# Mutations at the interface between a nanobody and a DUF7793 protein

The target was a DUF7793 domain-containing protein from Flavobacteriaceae, and the sequence used may represent a single domain. Its binding site combined loop and helical segments, presenting several tyrosines among nonpolar and charged side chains.

Target sequence: MKKSFENSYATYSLVNNILCVSYKKGQLITLPAAKKIVSDRLRLQDHISLPVLCNISDFQYANYAARNYLAHTGSLLTQAVAIVCADIEQQSMSTYFIDVCVPSVPTRVFLDEPSAFQFLHNYKKVRL

Starting nanobody (VHH) sequence: EVQLVESGGGLVQAGGSLRLSCVASGITVGNAPLAWYRQPPGNERDWVATIEDGQLFYADSVKGRFTVSRDNAKNTLYLQMNSLEPEDTATYYCWDIMNRIWGQGTLVTVSS

Predicted structure:
């Protein structure tokens, strides 16, 4: 498994068996973009299920079709998702995404990476 | 510049109805992903309903009682609230999801 990878939408890195995905600035994420993001994630994972940290500090918007895809079909090989926000406004947006899309895996929102890693660490120990 | 102005709040008895309005400028309501939130006294804001990509979504606590609609000619989003309960007492906010802009809010008080 590569330690890092990058496409037009996101940067991926593996940190202590947690897959970190950082969304790039200025991107409007529609369904084709969401499918590419997931496809490249799955290729990097090489059939290994992992907890995922999504850093959205530079992120602008994902439409409903993209969010619904990410929350359900796009959660393949994810144990849990932590969403890391830069500020309270992004936290409100991420909470809205969870409220509407109802993700298939445990998903929580954080204002800092240490708290997000602490949450995801618990899922590395949970039998599935 | 995006601005959202809510109105239509007030005092109503349990079982009653109110219609809230959110007049928008700087966006076209027909195209914008917009949501209603509410903040009960002393609590955090809770999601109520959304219109996005031509679809309507509702929190479980309001399904069947609340209806979102819009009037593109007036650039206005509506929240029709029926069968109101004391638990619906809150300041109601309109929210532009994409631009992350909140309105000022309108207070709804439901008396028992």
């Amino acid at each position: 498994m590569k330690k890092s990878f990058e496409n037009s939408y996101a940067t991926y890195s593996l940190v202590n068996n947690i897959l970190c995905v950082s969304y790039k600035k200025g991107q409007l994420i529609t369904l084709p973009a969401a499918k590419k993001i997931v496809s490249d994630r799955l290729r990097l994972q090489d059939h290994i299920s992992l907890p995922v940290l999504c850093n959205i500090s530079d992120f602008q918007y994902a439409n409903y079709a993209a969010r619904n895809y990410l929350a359900h079909t796009g959660s393949l090989l994810t144990q849990a998702v932590a969403i890391v926000c830069a500020d309270i406004e992004q936290q409100s947006m991420s909470t809205y995404f969870i409220d509407v899309c109802v993700p298939s895996v445990p998903t929580r929102v954080f204002l800092d990476e240490p708290s997000a890693f602490q949450f995801l660490h618990n899922y590395k120990k949970v039998r599935l | 510049e995006v601005q959202l102005v809510e109105s239509g709040g007030g005092l109503v008895q349990a079982g009653g109805s109110l219609r809230l309005s959110c007049v928008a400028s700087g966006i076209t309501v027909g195209n914008a992903p917009l949501a209603w939130y509410r903040q009960p006294p002393g609590n955090e804001r809770d999601w109520v309903a959304t219109i996005e990509d031509g679809q309507l979504f509702y929190a479980d606590s309001v399904k069947g009682r609340f209806t979102v609609s819009r009037d593109n000619a007036k650039n206005t989003l509506y929240l029709q609230m029926n069968s109101l309960e004391p638990e619906d007492t809150a300041t109601y906010y309109c929210w532009d999801i994409m631009n992350r802009i909140w309105g000022q809010g309108t207070l709804v008080t439901v008396s028992s």

All structures and binding effects were computed rather than measured. Residues are numbered sequentially along each chain, not by an antibody scheme. Each trial was built on, and compared with, the best design so far, called the reference. The starting binder met the target through framework residue W47 and its complementarity-determining loops, CDR1, CDR2 and CDR3.

## CDR2 and the target's tyrosines

Trial 1 made the mutation E52->L in CDR2. The glutamate had formed a salt bridge with target R67 and hydrogen bonds with target Y61, Y96 and the backbone of Y64. Against the reference, the variant was predicted to bind far more weakly. No reliable binding arrangement emerged, probably because leucine could supply neither the charge nor the hydrogen bonds.

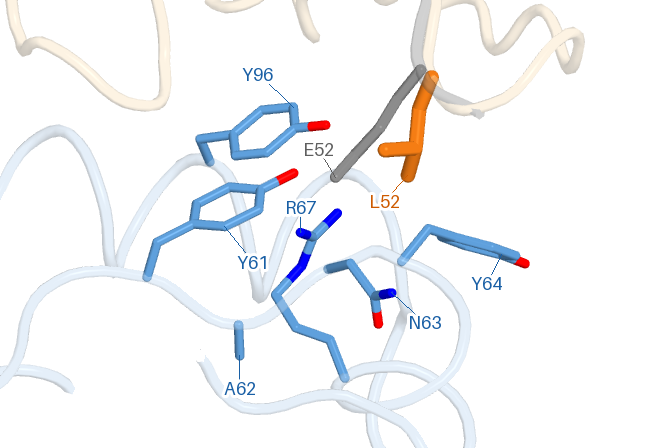
E52->L overlaid on the earlier pose near target Y61, Y64, R67 and Y96, with the old side chain gray, the new one orange and target residues blue. Here and below, any dashes link polar atoms that lie close in one sampled model; the description keeps to bonds found in a majority of the models.

Trial 2 introduced T50->V where threonine lay against target Y96. Put simply, the modelled binder held the target more tightly, and this variant became the reference. Valine kept the contact, and replacing a hydroxyl with a methyl group plausibly suited the aromatic ring. Elsewhere, binder Y37 reached target S92 and binder W47 hydrogen-bonded to target D99, while binder E52 lost its bond to the target Y64 backbone.

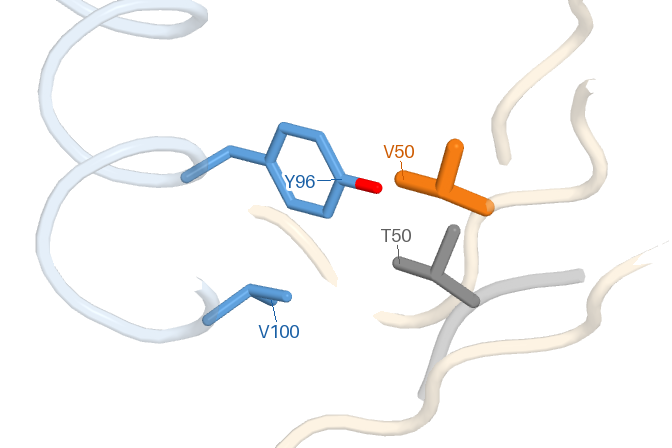
T50->V beside target Y96 and V100.

## The combined CDR2 and CDR3 surface

Trial 3 combined V50->W, D53->N and I97->V. The original residues had, respectively, touched target Y96, hydrogen-bonded to the target Y64 backbone, and rested on target Y61 and M93. Binding held about steady in the model, and the reference was kept. Binder W50 reached target M93 as well as Y96, whereas V97 retained only target Y61 and N53 had no stable partner. Gains and losses may have cancelled.

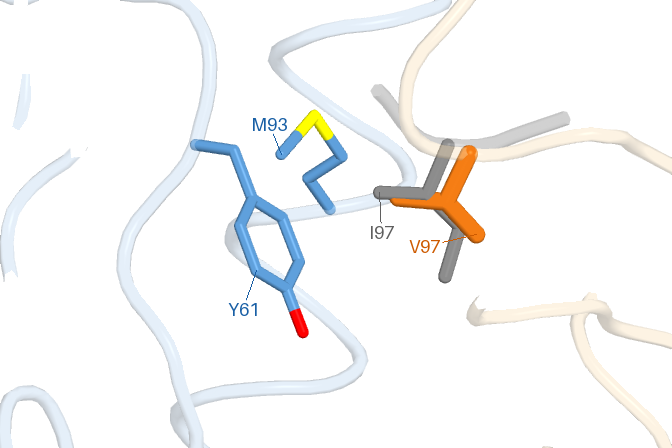
I97->V beside target Y61 and M93.

Trial 4 made D53->I, F57->T, I97->A and R100->W. In addition to the contacts of D53 and I97 just described, binder F57 had lain against target Y64, Y96 and V100, and R100 had touched target Q90 and hydrogen-bonded to the target F59 backbone. Expected binding was far weaker than the reference's. The complex could not be modelled with confidence; lost packing at binder positions 57 and 97 was one possible cause.

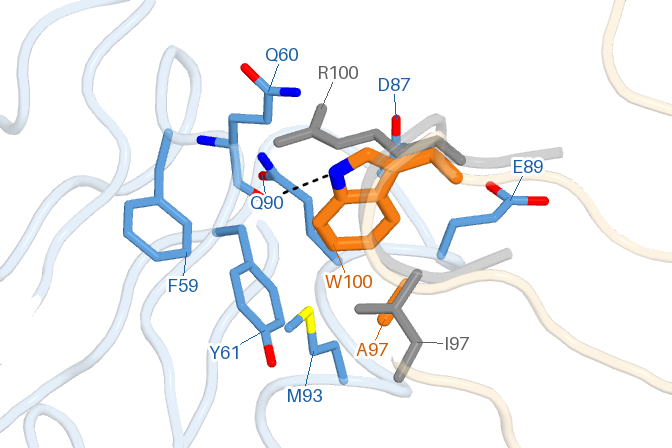
R100->W and I97->A near target F59, Y61, Q90 and M93.

Trial 5 combined V50->A, E52->T, Q55->M and I97->F, altering the salt bridge to target R67 and the packing against target Y96 (by V50), Y64 (by Q55), and Y61 and M93 (by I97). These substitutions sharply reduced predicted affinity. No dependable pose was found, as in the earlier removal of the binder's E52 carboxylate, although the other mutations could have contributed.

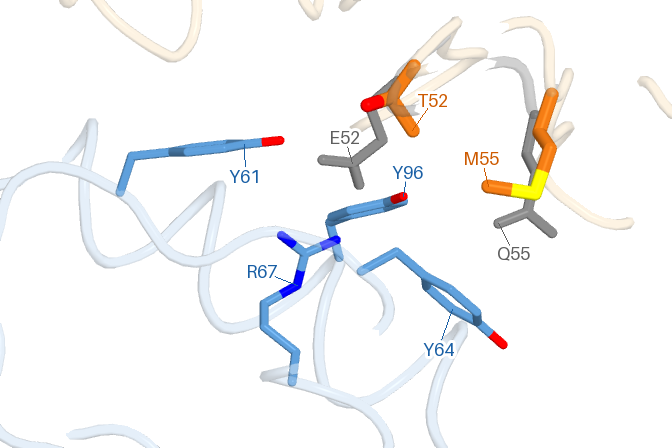
E52->T and Q55->M overlaid on the earlier pose near target Y61, Y64, R67 and Y96.

Trial 6 introduced F57->V, W95->Y, M98->F and R100->K. Binder W95 had touched target E89 and M93, and M98 had touched target Y61, while F57 met the target's tyrosines and R100 its F59 backbone. Computed binding after these mutations was far weaker. The binder's placement was uncertain, so contacts could not explain the loss.

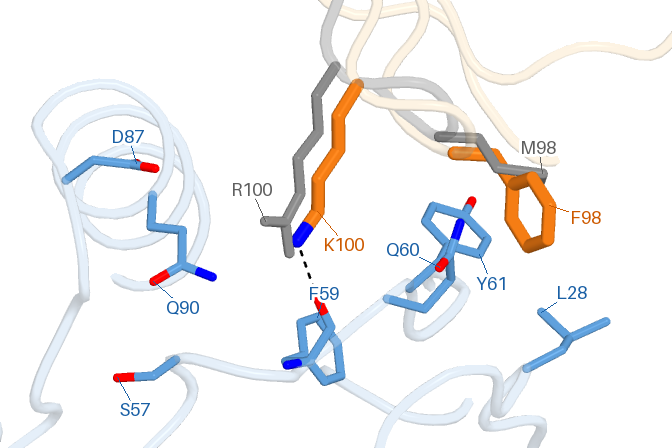
R100->K and M98->F near target F59, Q60, Y61 and Q90.

Trial 7 placed aromatic residues across both loops with V50->F, E52->W, I97->Y and R100->Y. The old side chains had contacted target residues including F59, Y61, R67 and Y96. Relative to the reference, the variant bound far more weakly in the prediction. It had no well-defined pose, perhaps because the large rings crowded the interface while the salt bridge to target R67 was removed.

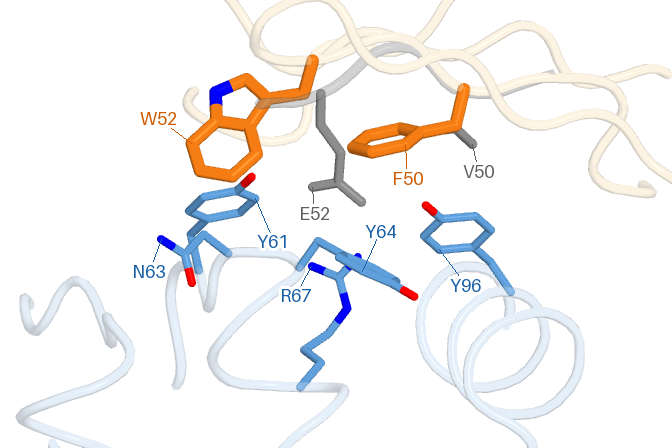
E52->W and V50->F overlaid on the earlier pose near target Y61, R67 and Y96.

## Side chains around target Y61 and Y64

Trial 8 made F57->L alone, replacing the ring that lay against target Y64, Y96 and V100. In short, the binder was predicted to hold the target much less tightly. No convincing complex remained. Since leucine is also hydrophobic, this patch probably needed the breadth and flatness of an aromatic ring.

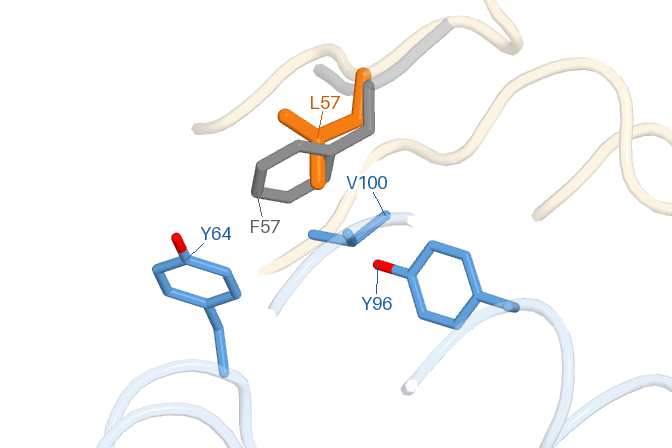
F57->L beside target Y64, Y96 and V100.

Trial 9 tested M98->N in CDR3, where methionine rested on target Y61. Binding dropped steeply, according to the model. Asparagine still touched that tyrosine, and its backbone gained a hydrogen bond to target Q60, so the contacts alone did not explain the drop. A short polar amide may have covered the ring less favorably than methionine.

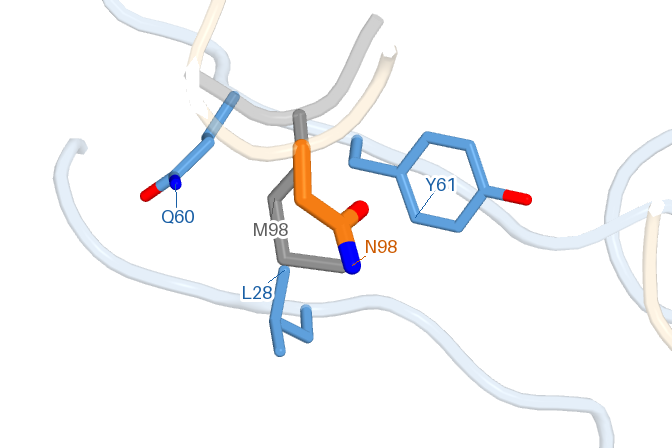
M98->N beside target L28, Q60 and Y61.

Trial 10 made M98->L at the same contact with target Y61. Binding was expected to be on par with that of the reference, which was retained. Leucine lay against target Q60 and Y61, suggesting that a nonpolar side chain of similar size could stand in for methionine.

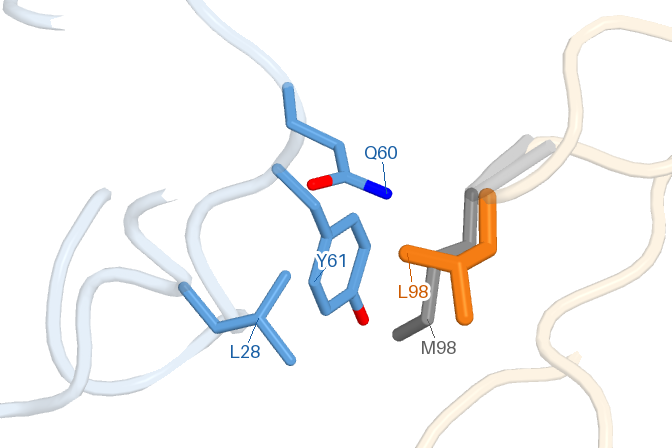
M98->L beside target L28, Q60 and Y61.

Trial 11 used E52->D to shorten the acid that engaged target Y61, R67 and Y96. The substitution reduced predicted affinity. Aspartate kept the salt bridge and the hydrogen bond to target Y61 but lost the bond to Y96, probably for lack of reach. Neighboring binder D53 also gave up its bond to the target Y64 backbone and touched target N63 instead.

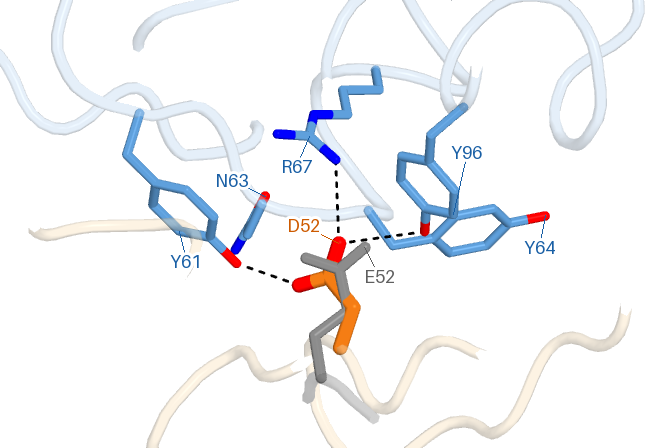
E52->D near target Y61, N63, Y64, R67 and Y96.

## CDR2 and CDR3 along the target's loop and helices

Trial 12 combined F57->L, M98->G and R100->P. These positions had supplied, respectively, the ring against target Y64, Y96 and V100, the packing on target Y61, and the bond to the target F59 backbone. Predicted binding afterward was far weaker. The binder could not be placed reliably. F57->L had been enough to do this alone, and glycine and proline may also have disturbed the shape of CDR3.

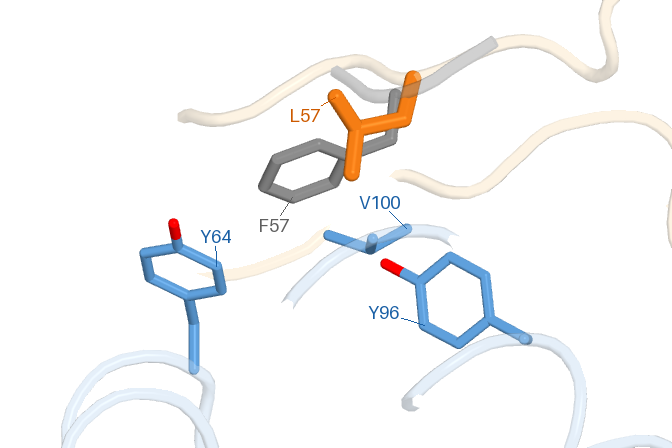
F57->L near target Y64, Y96 and V100.

Trial 13 made E52->D, F57->W, I97->L and R100->W, changing the acid at target R67, the ring at target Y64, and the CDR3 contacts with target F59, Y61, Q90 and M93. Variant and reference were predicted to bind about equally, so the reference stayed. Binder D52 kept the salt bridge and W57 kept phenylalanine's partners, but L97 only grazed the target. Binder W100 hydrogen-bonded to the target Q60 backbone and spread over target E89, Q90 and M93. Together, the other mutations apparently offset the cost of E52->D.

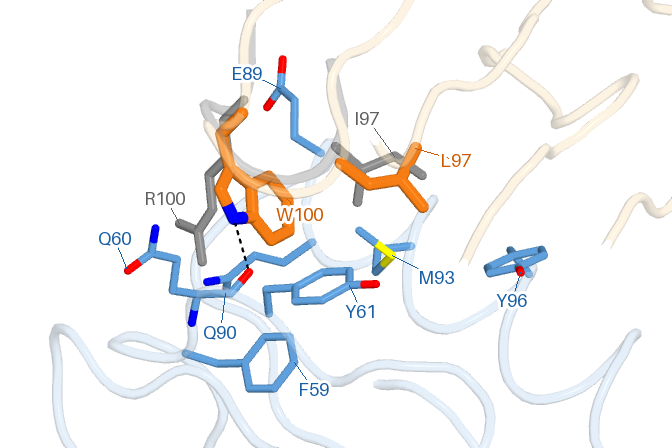
R100->W and I97->L near target Q60, Y61, E89, Q90 and M93.

Trial 14 introduced E52->K, D53->T and Q55->L. Binder E52 had paired with target R67, while D53 and Q55 had contacted target Y64. Put plainly, the computed hold on the target became much looser. No trustworthy pose resulted, and repulsion between the new lysine and target R67 was a likely contributor.

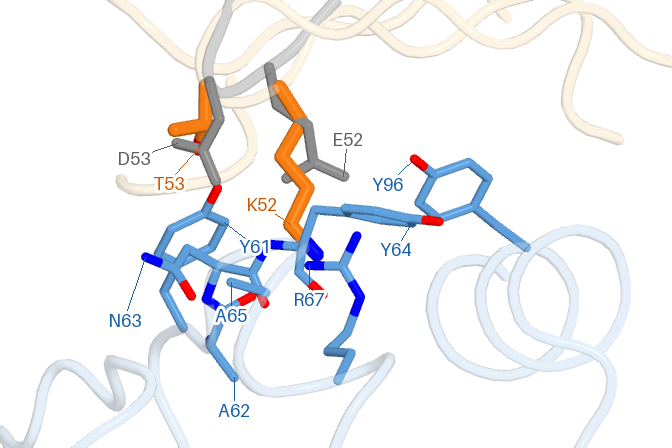
E52->K and D53->T overlaid on the earlier pose near target Y61, Y64, R67 and Y96.

Trial 15 combined Q55->R, L56->T, I97->M and M98->I. Binder Q55 had touched target Y64, L56 had no persistent contact, and both CDR3 residues had rested on target Y61, with I97 also reaching target M93. Modelled binding rose sharply, and all four mutations entered the reference. Binder R55 stayed on target Y64, and T56 still lacked a steady partner. Binder M97 lay against target Y61 and Y96, while I98 touched target Y61 and hydrogen-bonded through its own backbone to target Q60. A closer fit around the tyrosines was plausible, but no mutation was isolated, and the same backbone bond had accompanied a large loss with M98->N.

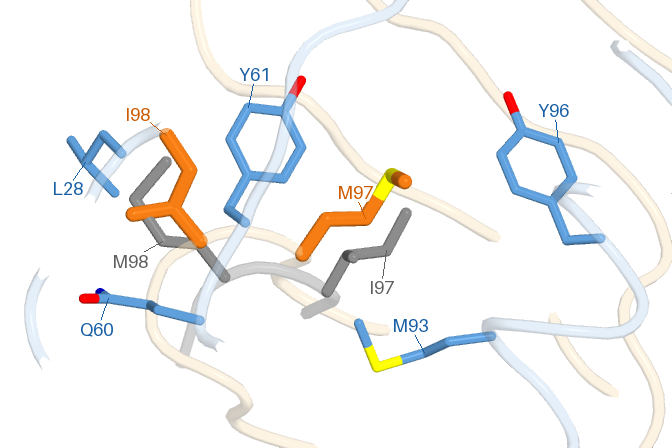
I97->M and M98->I near target Q60, Y61, M93 and Y96.

## The center and edges of the site

Trial 16 made D53->E, W95->L and N99->R. Binder D53 had bonded to the target Y64 backbone, W95 had touched target E89, and N99 had no lasting contact. Expected binding was comparable to the reference's, and the mutations were not adopted. Binder E53 hydrogen-bonded to target N63, E52 took over the bond to the target Y64 backbone, and L95 touched target M93, while R99 found no regular partner. Contacts seemed to have been exchanged with little net gain.

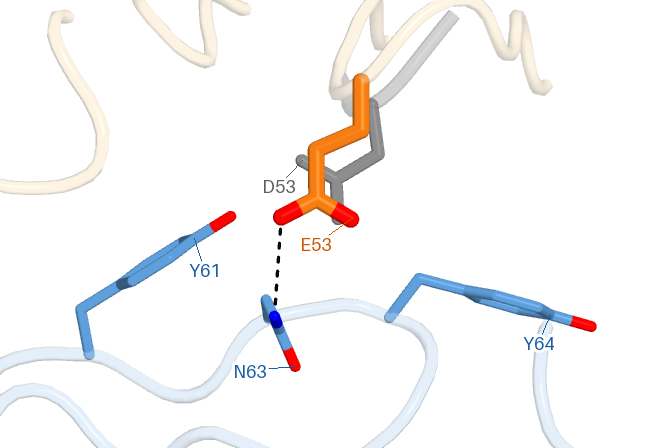
D53->E beside target Y61, N63 and Y64.

Trial 17 combined P33->T in CDR1 with E52->Y and F57->I. The proline had rested on target Y61, the glutamate had paired with target R67, and the phenylalanine had met target Y64, Y96 and V100. The substitutions greatly reduced computed affinity. The pose was unresolved, consistent with earlier losses of the acid or the ring, and the effect of P33->T could not be separated.

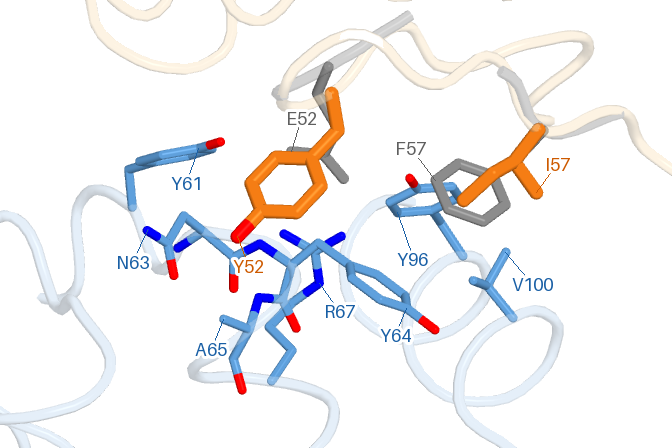
E52->Y and F57->I overlaid on the earlier pose near target Y64, R67, Y96 and V100.

Trial 18 tested F57->K at the contact with target Y64, Y96 and V100. Binding after the mutation was predicted to be far weaker. Lysine retained only target V100, presumably because a narrow, charged chain could not replace a ring against the tyrosines.

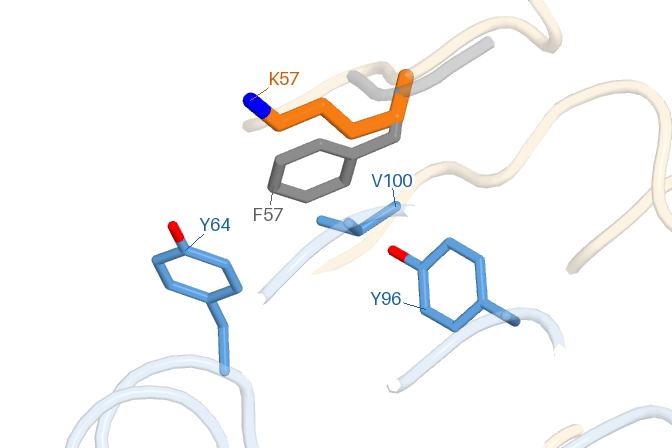
F57->K beside target Y64, Y96 and V100.

Trial 19 combined D53->E, W95->L and R100->H. Binder D53 had bonded to the target Y64 backbone, and W95 had touched target E89. In this reference, binder R100 had bonded to the target F59 backbone, touched target M93 and formed a salt bridge with target E89. Compared with the reference, the variant was predicted to bind more tightly, and it was adopted. Binder E53 hydrogen-bonded to target N63, L95 made no stable contact, and H100 lay against target Q60 and bonded to its backbone. The compact histidine may have fitted this loop better despite the lost salt bridge. The contrast with trial 16 pointed to R100->H without isolating it, because that variant also carried N99->R.

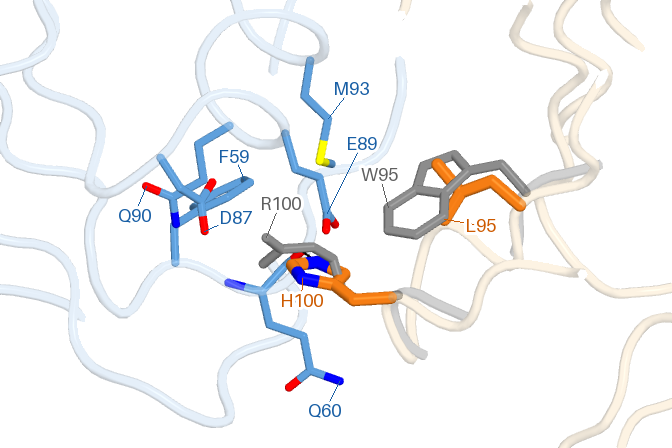
R100->H and W95->L near target F59, Q60, E89 and M93.

## The whole interface

The best design came from trial 19 and was predicted to bind far more strongly than the start. It carried T50->V, D53->E, Q55->R, L56->T, W95->L, I97->M, M98->I and R100->H, and its interface was modelled with confidence.

Final sequence: EVQLVESGGGLVQAGGSLRLSCVASGITVGNAPLAWYRQPPGNERDWVAVIEEGRTFYADSVKGRFTVSRDNAKNTLYLQMNSLEPEDTATYYCLDMINHIWGQGTLVTVSS

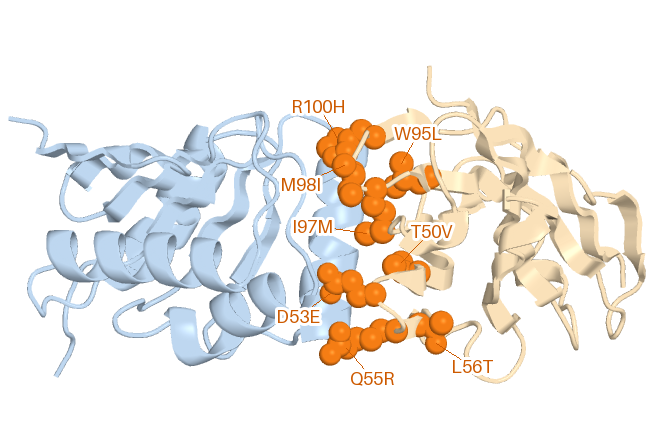
The final complex, with the target pale blue, the binder pale orange and side chains that differ from the start shown as orange spheres.

The predictions favored a binder that surrounded target Y61, Y64 and Y96 with nonpolar surface while satisfying nearby polar groups. Binder position 52 called for an acid, preferably glutamate, long enough to engage target Y61, R67 and Y96 together. Position 57 called for an aromatic ring, either phenylalanine or, in one combination, tryptophan. Valine was preferred to threonine at binder position 50, and medium-sized nonpolar residues suited positions 97 and 98, where the best design had methionine and isoleucine.

Around this center, the favored design placed E53 at target N63, R55 at target Y64 and H100 at target Q60, each supported only in combination. The unchanged P33 rested on target Y61, and the binder's framework extended the interface, notably through W47 against target T95, Y96, D99 and V100. The changes to avoid, according to the predictions, were removing the acid at binder position 52, losing the ring at 57, and placing a small polar residue such as asparagine at 98.